# Refining a nanobody against a bacterial polyketide cyclase

The target is a bacterial polyketide cyclase, or possibly one domain of it. The binding site combines a helical surface with neighbouring loops, offering both hydrophobic patches and charged side chains.

Target sequence: MTMLALGAATLLLASAFGASAHAQSLTPQQARAIVAPLYDALNEPLKKDVSALLASAANADYRSCSTNQDCLGREELAGQFKVFGTIIPDLHWTIKDIWTSGNRIVVRGEASGTPVQPLFGVRPTGKSFRTISIDMFTVRNGKLASAYHVENWAAAMQQIGQ

Starting nanobody (VHH, 119 residues): QVQLVESGGGLVQAGGSLRLSCAASGYTSSIYFIGWYRQAPGKERELVAGIFSDNGNTYYADSVKGRFTISRDNAKNTVYLQMNSLKPEDTAVYYCAAFTSDNRGYRYWGQGTQVTVSS

Structure prediction before any mutation:
């Protein structure tokens, strides 16, 4: 009984077969590369081509949902980012942590800036905010397909003088 | 509860003008921003102009700067979009949307009004 027969039958082929059989789950590094253009668009949006950045990150049928019912398509979201850039010209939105599970990405982020227009109806005071965000994405064909997200805007509004 | 009704759409020749109206009703004191969006056939809806209720400051997309003017009549709870020097590429359904302080991230939409610019 030769080691060659067992070596070939030791499923080294099955190991290669198993590795090639299914798409791998996203790594945090892959997930960061996928979401990065979206967060780049949120950093000083008025200085960016927001539509192009979103198109590089997200599928054409992407939906971003700020509630379980209220969702924006990709171009509508680009407009929302531009409104935020008008309200908060120095807006920064940084990735603090990324978790992945299969085709899902969860990003814990931090938004900060100094509003010069009403933010959710709160008049500018010259004060800055810094608040948490959580974004839950799905991925399809290497791009974002959907998001559900929350931000602690109540804390932000309290910081700027509510 | 905010309701929005658009009006003023129609057919116009290139180079012409139209004025759109967005009449708001219900809990209008919660509105902090009204935006005009448009959706051309086969395209996603895009923001073209907006106005902040508190200070009257405006936003314009590059494609409409210098041609479109947004304004507000607070007594009538109505926002206007004056569209001048219209081009065939401005052909779209125009919607207004209200952003409110009491429901962060939720938008109230009108039904839309058709604008058609013939060459």
């Amino acid at each position: 009984m030769t080691m060659l027969a067992l070596g070939a039958a030791t499923l080294l082929l099955a190991s290669a077969f198993g590795a090639s059989a299914h798409a791998q789950s996203l790594t945090p590094q892959q997930a960061r590369a996928i979401v990065a253009p979206l967060y780049d668009a949120l950093n000083e949006p008025l200085k960016k081509d927001v539509s192009a950045l979103l198109a590089s990150a997200a599928n054409a049928d992407y939906r971003s949902c700020s509630t379980n019912q209220d969702c924006l398509g990709r171009e509508e979201l680009a407009g929302q980012f531009k409104v935020f850039g008008t309200i908060i010209p120095d807006l920064h939105w940084t990735i603090k942590d990324i978790w992945t599970s299969g085709n899902r990405i969860v990003v814990r982020g931090e938004a900060s800036g100094t509003p010069v227009q009403p933010l959710f109806g709160v008049r500018p005071t010259g004060k800055s905010f810094r608040t948490i965000s959580i974004d839950m994405f799905t991925v399809r064909n290497g791009k974002l397909a959907s998001a559900y997200h929350v931000e602690n805007w109540a804390a932000a509004m309290q910081q700027i003088g509510q | 509860q905010v309701q929005l009704v658009e009006s003023g759409g129609g057919l116009v020749q290139a180079g012409g003008s139209l004025r759109l109206s967005c009449a708001a009703s219900g809990y209008t004191s919660s509105i902090y921003f009204i935006g005009w969006y448009r959706q051309a056939p086969g395209k996603e809806r895009e923001l073209v102009a907006g106005i902040f209720s508190d200070n009257g400051n405006t936003y314009y997309a590059d494609s409409v700067k210098g041609r479109f003017t947004i304004s507000r009549d607070n007594a009538k709870n109505t926002v206007y979009l004056q569209m001048n020097s219209l081009k065939p590429e401005d052909t779209a359904v125009y919607y207004c949307a209200a952003f409110t302080s009491d429901n962060r991230g939720y938008r109230y939409w009108g039904q839309g009004t058709q604008v058609t610019v013939s060459s």

Numbering runs sequentially along each chain and follows no antibody scheme. All structures and binding changes here come from a computer model that judges predicted interfaces, and none is measured.

At the start, the binder's CDR1 and CDR2 loops reach the target's Val83, Ile87 and the loop from Gln117 to Arg123. CDR3 touches Ser66, Asp70 and Trp153, among others, while the framework meets the helix carrying Glu76. Each variant is built on and compared with the template, the best design so far.

## 1. p.Tyr32Leu and p.Phe52Leu

The binder's Tyr32, in CDR1, rests against the target's Phe120 and Gly121. Its Phe52, in CDR2, touches Thr86, Ile87 and Gln117. With leucine at both positions, computed binding goes down, and the template stays.

The model finds no reliable pose. Losing two aromatic rings may remove too much contact surface, but neither change can be blamed individually.

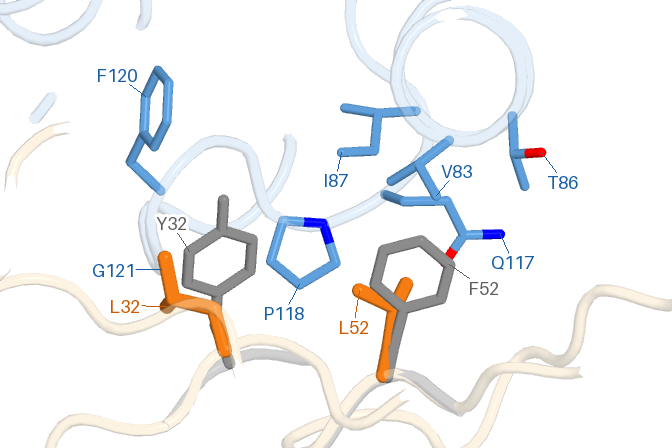
The p.Tyr32Leu and p.Phe52Leu changes are overlaid on the earlier pose near Ile87, Gln117 and Phe120, with old side chains gray, new ones orange and target residues blue. Dashes in these pictures mark polar contacts in a single prediction; the text counts only contacts that most of the models share.

## 2. p.Tyr32Trp and p.Arg104Tyr

Tyr32 is replaced together with CDR3's Arg104, which lies against the target's Phe120 and Trp153. The variant is a better predicted binder and becomes the template.

Trp32 keeps Phe120 and Gly121 and also reaches Ile87. Tyr104 keeps both of arginine's partners and adds Met157, while framework Glu44 loses contact with the target's Arg74. Broad rings plausibly suit these hydrophobic surroundings, though the share owed to each change is unknown.

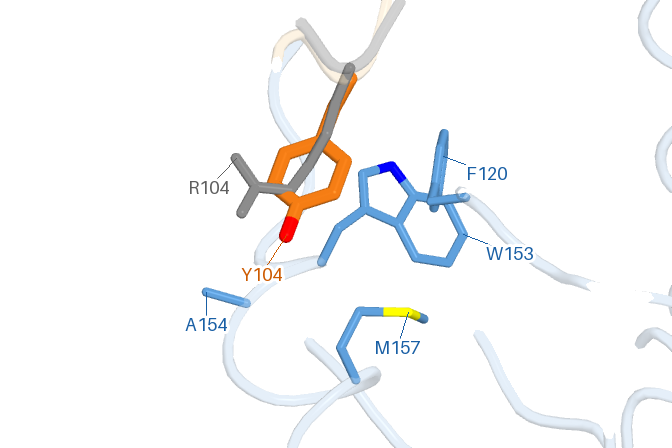
The p.Arg104Tyr change is shown with the target's Phe120, Trp153, Ala154 and Met157.

## 3. p.Phe33Tyr and p.Phe52Tyr

Each change adds a hydroxyl to a ring. CDR1's Phe33 sits on the target's Val83, and Phe52 now touches Ile87, Gln117 and Pro118. Computed binding goes down, so neither change is kept.

Tyr33 still meets Val83, but Tyr52 loses Pro118. Nearby, the binder's Asp54 stops packing against Arg123 and Asn55 loses its hydrogen bond to Gln117. Arg107 trades a hydrogen bond to Gln80 for a salt bridge with Glu76. The losses cluster in CDR2, hinting that the longer side chain at 52 crowds the loop.

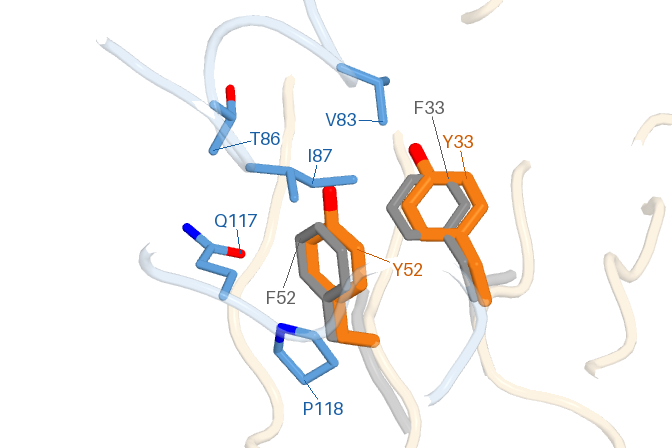
The p.Phe33Tyr and p.Phe52Tyr changes appear beside the target's Val83, Ile87, Gln117 and Pro118.

## 4. p.Tyr59Ala and p.Tyr106Phe

CDR2's Tyr59 covers the target's Lys82 and Val83, while CDR3's Tyr106 touches Asp70. This variant is a far poorer predicted binder and is set aside.

No dependable pose emerges. Alanine removes a whole ring and phenylalanine only a hydroxyl, so position 59 is the likelier cause, although the pair cannot prove it.

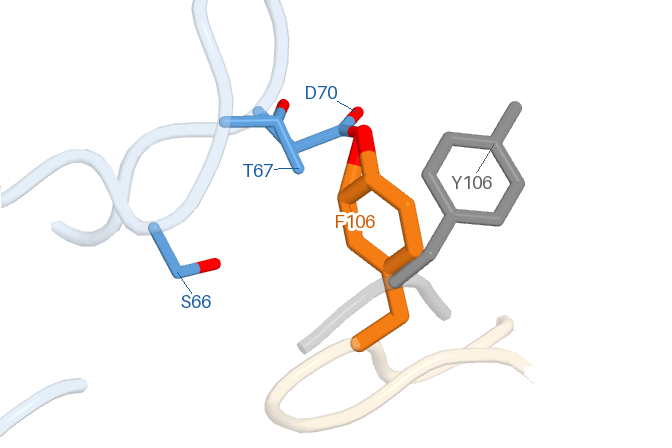
The p.Tyr106Phe change is shown near the target's Ser66, Thr67 and Asp70.

## 5. p.Phe52Tyr and p.Ser101Leu

Phe52, against the target's Ile87, Gln117 and Pro118, changes alongside CDR3's Ser101, which only grazes Phe120. Computed binding goes down sharply, and the template stands.

The model cannot place this binder with confidence. Both side chains grow, and either could be too bulky for its space.

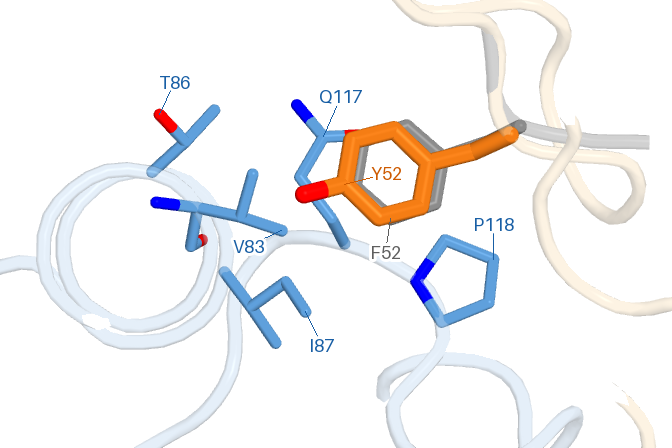
The p.Phe52Tyr change is overlaid on the earlier pose beside the target's Ile87, Gln117 and Pro118.

## 6. p.Phe52Tyr and p.Tyr59Thr

The same change at 52 accompanies replacement of Tyr59, the ring over the target's Lys82 and Val83. The result is a much poorer predicted binder, and both changes are dropped.

Again the pose is uncertain. Threonine is probably too short to cover what tyrosine covers. Tyr52 is also suspect, since every variant carrying it falls behind, though always with a second change.

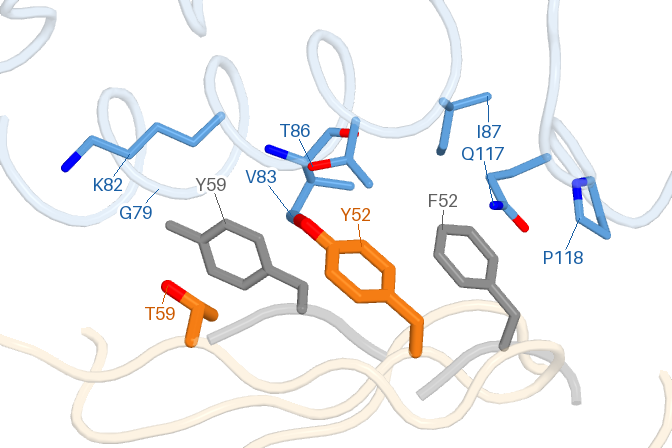
The p.Phe52Tyr and p.Tyr59Thr changes are drawn with the target's Lys82, Val83, Ile87 and Gln117.

## 7. p.Phe52Ile

Here Phe52, which contacts the target's Ile87, Gln117 and Pro118, changes alone. Computed binding goes up by a large margin, making this the new template.

Ile52 keeps all three partners, and the new contacts appear elsewhere. The binder's Trp32 reaches Leu119, Tyr37 meets Glu76 and Tyr104 adds Ala154, although Arg107 loses its hydrogen bond to Gln80. A compact, branched side chain may let the whole binder settle closer. Leucine is similar in size, but its different shape and the accompanying change at 32 prevent a direct comparison with variant 1.

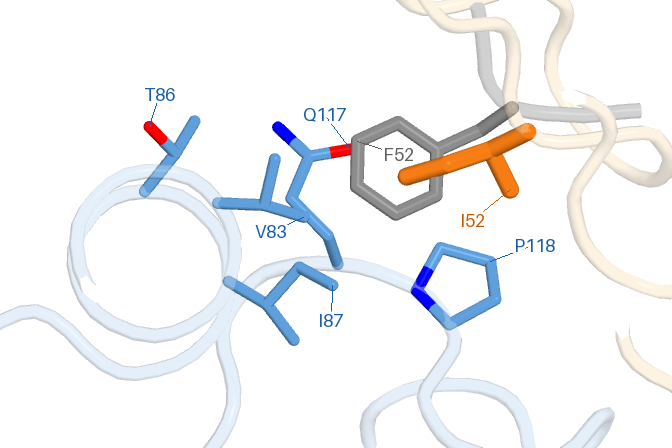
The p.Phe52Ile change is shown among the target's Val83, Thr86, Ile87, Gln117 and Pro118.

## 8. p.Ile34Val

The binder's Ile34, in CDR1, has no persistent contact with the target. With valine, computed binding is about the same, and the template keeps Ile34.

Val34 has no lasting partner either. Trimming a methyl group here probably leaves the binding surface undisturbed.

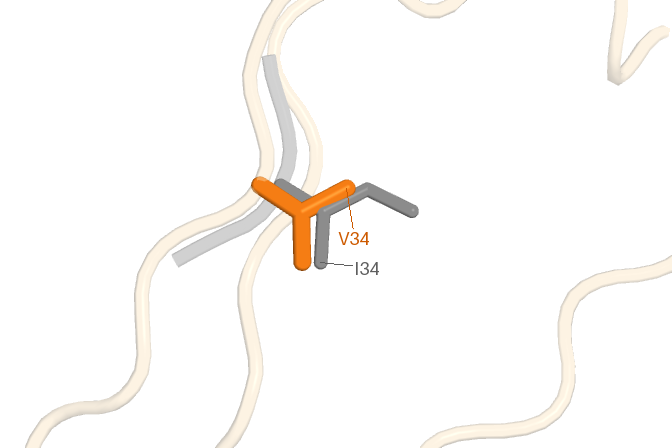
The p.Ile34Val change is shown with no target residue near enough to draw.

## 9. p.Phe33Tyr

Phe33, resting on the target's Val83, gains a hydroxyl with no accompanying change. Computed binding holds roughly steady, so the template remains.

Tyr33 makes the same contact, suggesting that the ring does the work. This points further toward Tyr52 as the problem in variant 3, although the template has since changed.

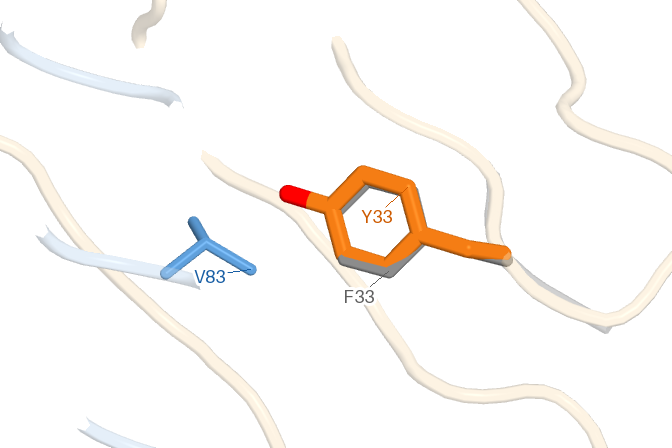
The p.Phe33Tyr change appears next to the target's Val83.

## 10. p.Phe33Tyr and p.Asn55Phe

The change over Val83 is combined with one at CDR2's Asn55, which hydrogen-bonds to the target's Gln117 and touches Pro118. The variant is a far poorer predicted binder and is not kept.

Tyr33 retains Val83 and Phe55 retains Pro118, but phenylalanine's side chain cannot form the hydrogen bond. Trp32 loses Leu119 and Tyr104 loses Ala154, while Arg107 gains a hydrogen bond to Cys71's backbone. Because Tyr33 alone is neutral on this template, Phe55 is the probable cause.

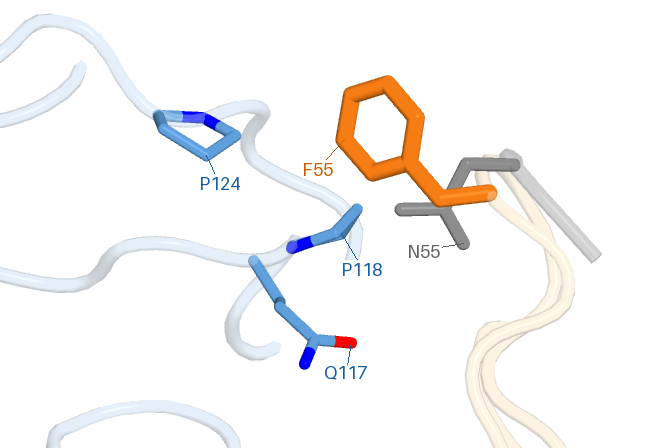
The p.Asn55Phe change is shown with the target's Gln117, Pro118 and Pro124.

## 11. p.Asp54Gly and p.Tyr104Ser

CDR2's Asp54 packs against the target's Pro118 and Arg123, forming a salt bridge with the arginine. Tyr104 spans Phe120, Trp153, Ala154 and Met157. Computed binding goes down steeply, leaving the template in place.

Gly54 merely brushes Pro118, and Ser104 has no stable contact. Trp32 and Ile52 also lose partners, while Glu44 and Arg107 gain some. Removing either the charge pair or the aromatic packing could account for the decline.

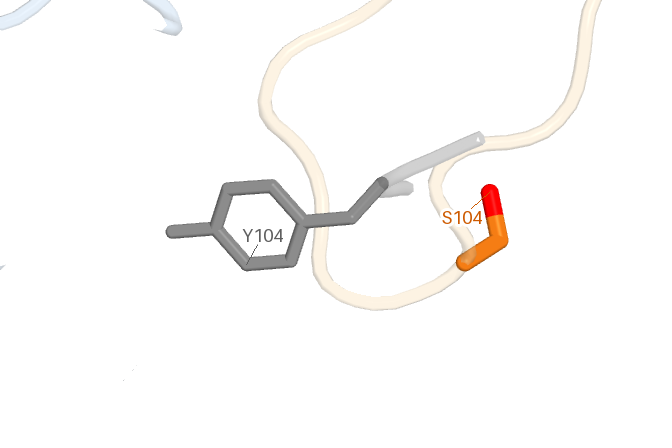
The p.Tyr104Ser change is shown with the old binder overlaid on the new pose and no target residue near enough to draw.

## 12. p.Asp54Ser and p.Ser101Leu

Asp54, the partner of the target's Arg123, changes together with Ser101, which lightly touches Phe120 and Gly121. This is a much poorer predicted binder, and the template stays.

Ser54 keeps Pro118 but loses Arg123. Leu101 packs against Phe120 and the binder's Phe99 against Gln80, yet Trp32 loses Leu119 and Gly121, and Arg107 its salt bridge with Glu76. The missing charge at 54 is a plausible cause, as is crowding by Leu101.

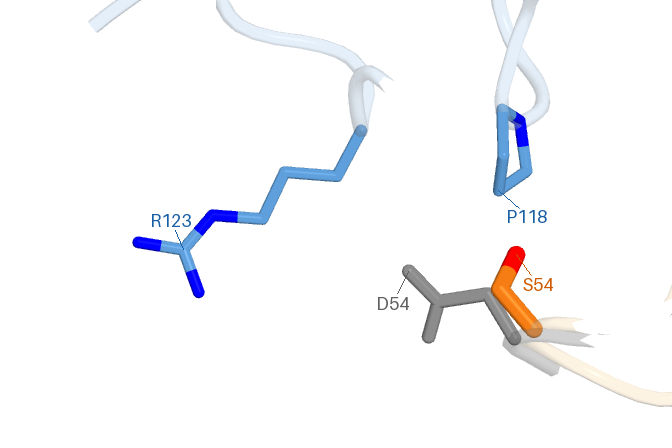
The p.Asp54Ser change is drawn beside the target's Pro118 and Arg123.

## 13. p.Ile52Phe and p.Asn57Arg

Ile52 touches the target's Ile87, Gln117 and Pro118, and nearby Asn57 hydrogen-bonds to Gln117. Computed binding goes down markedly, so both original residues stay.

Phe52 holds only Ile87. Arg57 lies against Thr86 and Gln117 without the hydrogen bond, while Trp32 loses Leu119 and Asn55 loses Pro118. Reversing the gain of variant 7 may explain much of this, leaving arginine's own effect uncertain.

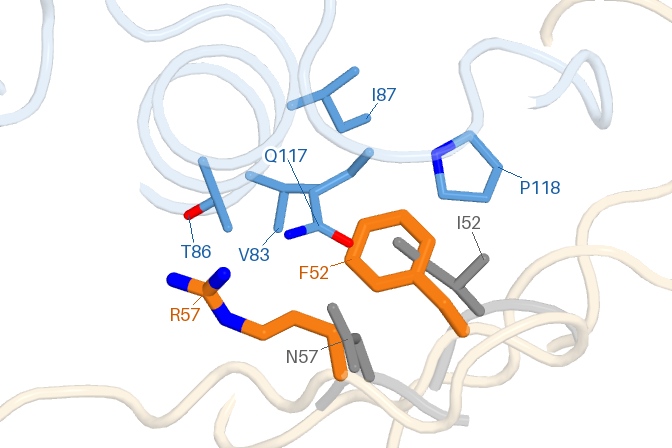
The p.Ile52Phe and p.Asn57Arg changes appear with the target's Thr86, Ile87, Gln117 and Pro118.

## 14. p.Ser53Ile and p.Phe99Arg

CDR2's Ser53 has no consistent target contact, and CDR3's Phe99 only skims the target's Gln80. The variant is a better predicted binder, and both changes enter the template.

Arg99 hydrogen-bonds to Gln80, while Ile53 still has no steady partner. Arg107 gives up its salt bridge with Glu76 but packs against Asp70 and hydrogen-bonds to both Asp70 and Gln80. A long hydrogen-bond donor plausibly suits the glutamine better than a nonpolar ring does, although an indirect contribution from Ile53 remains possible.

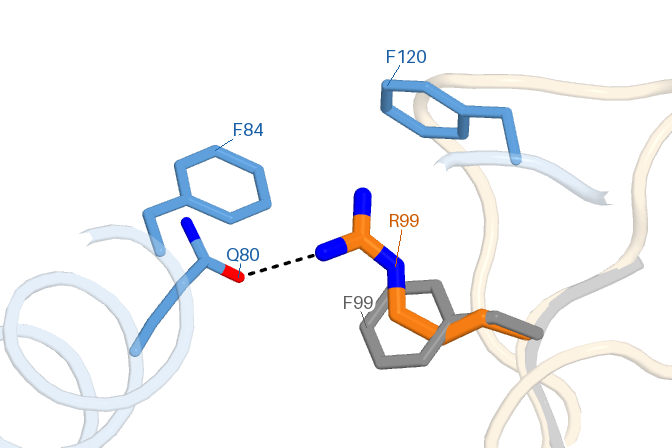
The p.Phe99Arg change is shown with the target's Gln80, Phe84 and Phe120.

## 15. p.Trp32Leu and p.Asp54Trp

Trp32 contacts the target's Ile87, Leu119, Phe120 and Gly121, while Asp54 meets Pro118 and Arg123. Computed binding goes down heavily, and the template is retained.

The binder adopts a different pose. Leu32 now touches the target's Leu72, Gly79 and Gln80. Trp54 lies against Ser51, Glu75, Ala78, Gly79 and Lys82, hydrogen-bonding to Glu75's backbone. The changes probably remove two anchors of the original arrangement, and the new contacts appear to be poor substitutes.

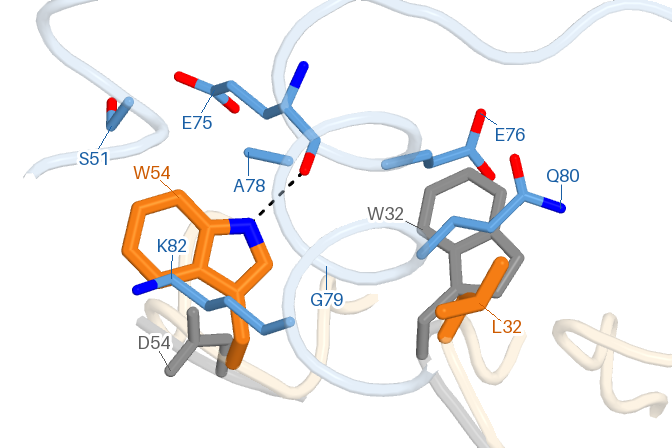
The p.Trp32Leu and p.Asp54Trp changes are shown near the target's Glu75, Gly79, Gln80 and Lys82, with the old binder overlaid on the new pose.

## 16. p.Phe33His

Phe33, on the target's Val83, becomes histidine. This variant is a far poorer predicted binder and is not adopted.

His33 makes no lasting contact. Trp32 also loses Leu119, Tyr59 loses Lys82 and Arg107 loses Leu72. Since tyrosine is tolerated here, valine seems to need a six-membered carbon ring, for which the smaller, more polar imidazole is a poor replacement.

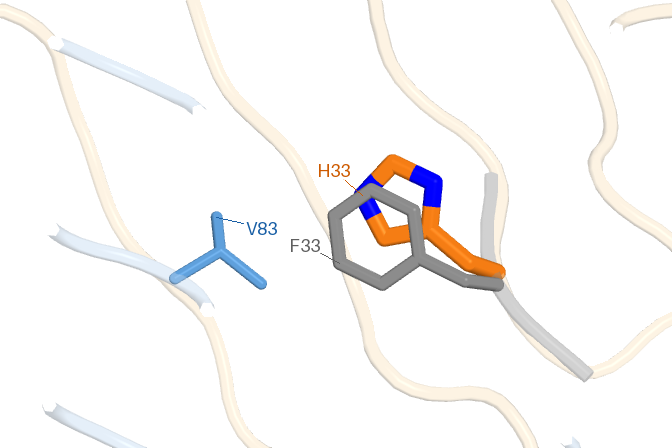
The p.Phe33His change appears beside the target's Val83.

## The resulting design

Variant 14 is the best overall, carrying p.Tyr32Trp, p.Phe52Ile, p.Ser53Ile, p.Phe99Arg and p.Arg104Tyr. It is a far better predicted binder than the starting nanobody, and its interface is modelled with confidence.

Final sequence: QVQLVESGGGLVQAGGSLRLSCAASGYTSSIWFIGWYRQAPGKERELVAGIIIDNGNTYYADSVKGRFTISRDNAKNTVYLQMNSLKPEDTAVYYCAARTSDNYGYRYWGQGTQVTVSS

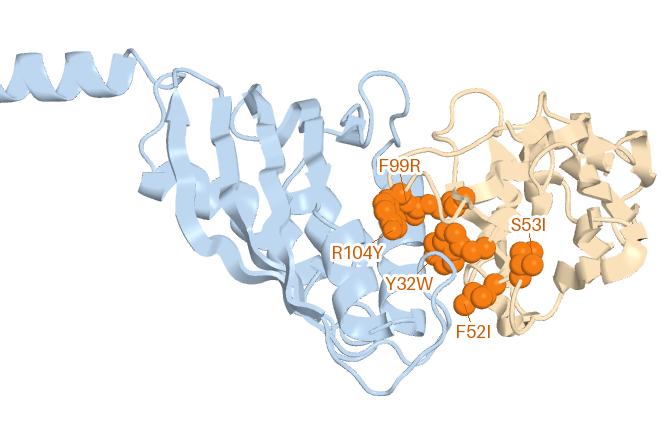
The whole final complex shows the target in pale blue and the binder in pale orange, with side chains that differ from the start as orange spheres.

## What this target wants from a binder

The predictions favor large aromatics on the hydrophobic patches: the binder's Trp32 against Ile87 and Leu119 to Gly121, and Tyr104 against Phe120, Trp153, Ala154 and Met157. Phenylalanine or tyrosine at 33 covers Val83, and Tyr59 spans Lys82 and Val83. Position 52 prefers compact isoleucine to phenylalanine, the clearest gain from a single change.

Around these, the predictions favor matched polar partners. The binder's Asp54 pairs with Arg123, Asn55 and Asn57 with Gln117, and Arg99 with Gln80. Arg107 engages Ser66, Asp70 and Gln80, and framework Arg45 pairs with Glu76, though neither arginine is tested by substitution.

The predictions argue against histidine at 33, aromatic rings at 52 or 55, and removing the charge at 54. They also discourage smaller side chains at 32, 59 and 104, and leucine at 101. Apart from histidine at 33 and phenylalanine at 52, these warnings rest on paired changes and are less certain.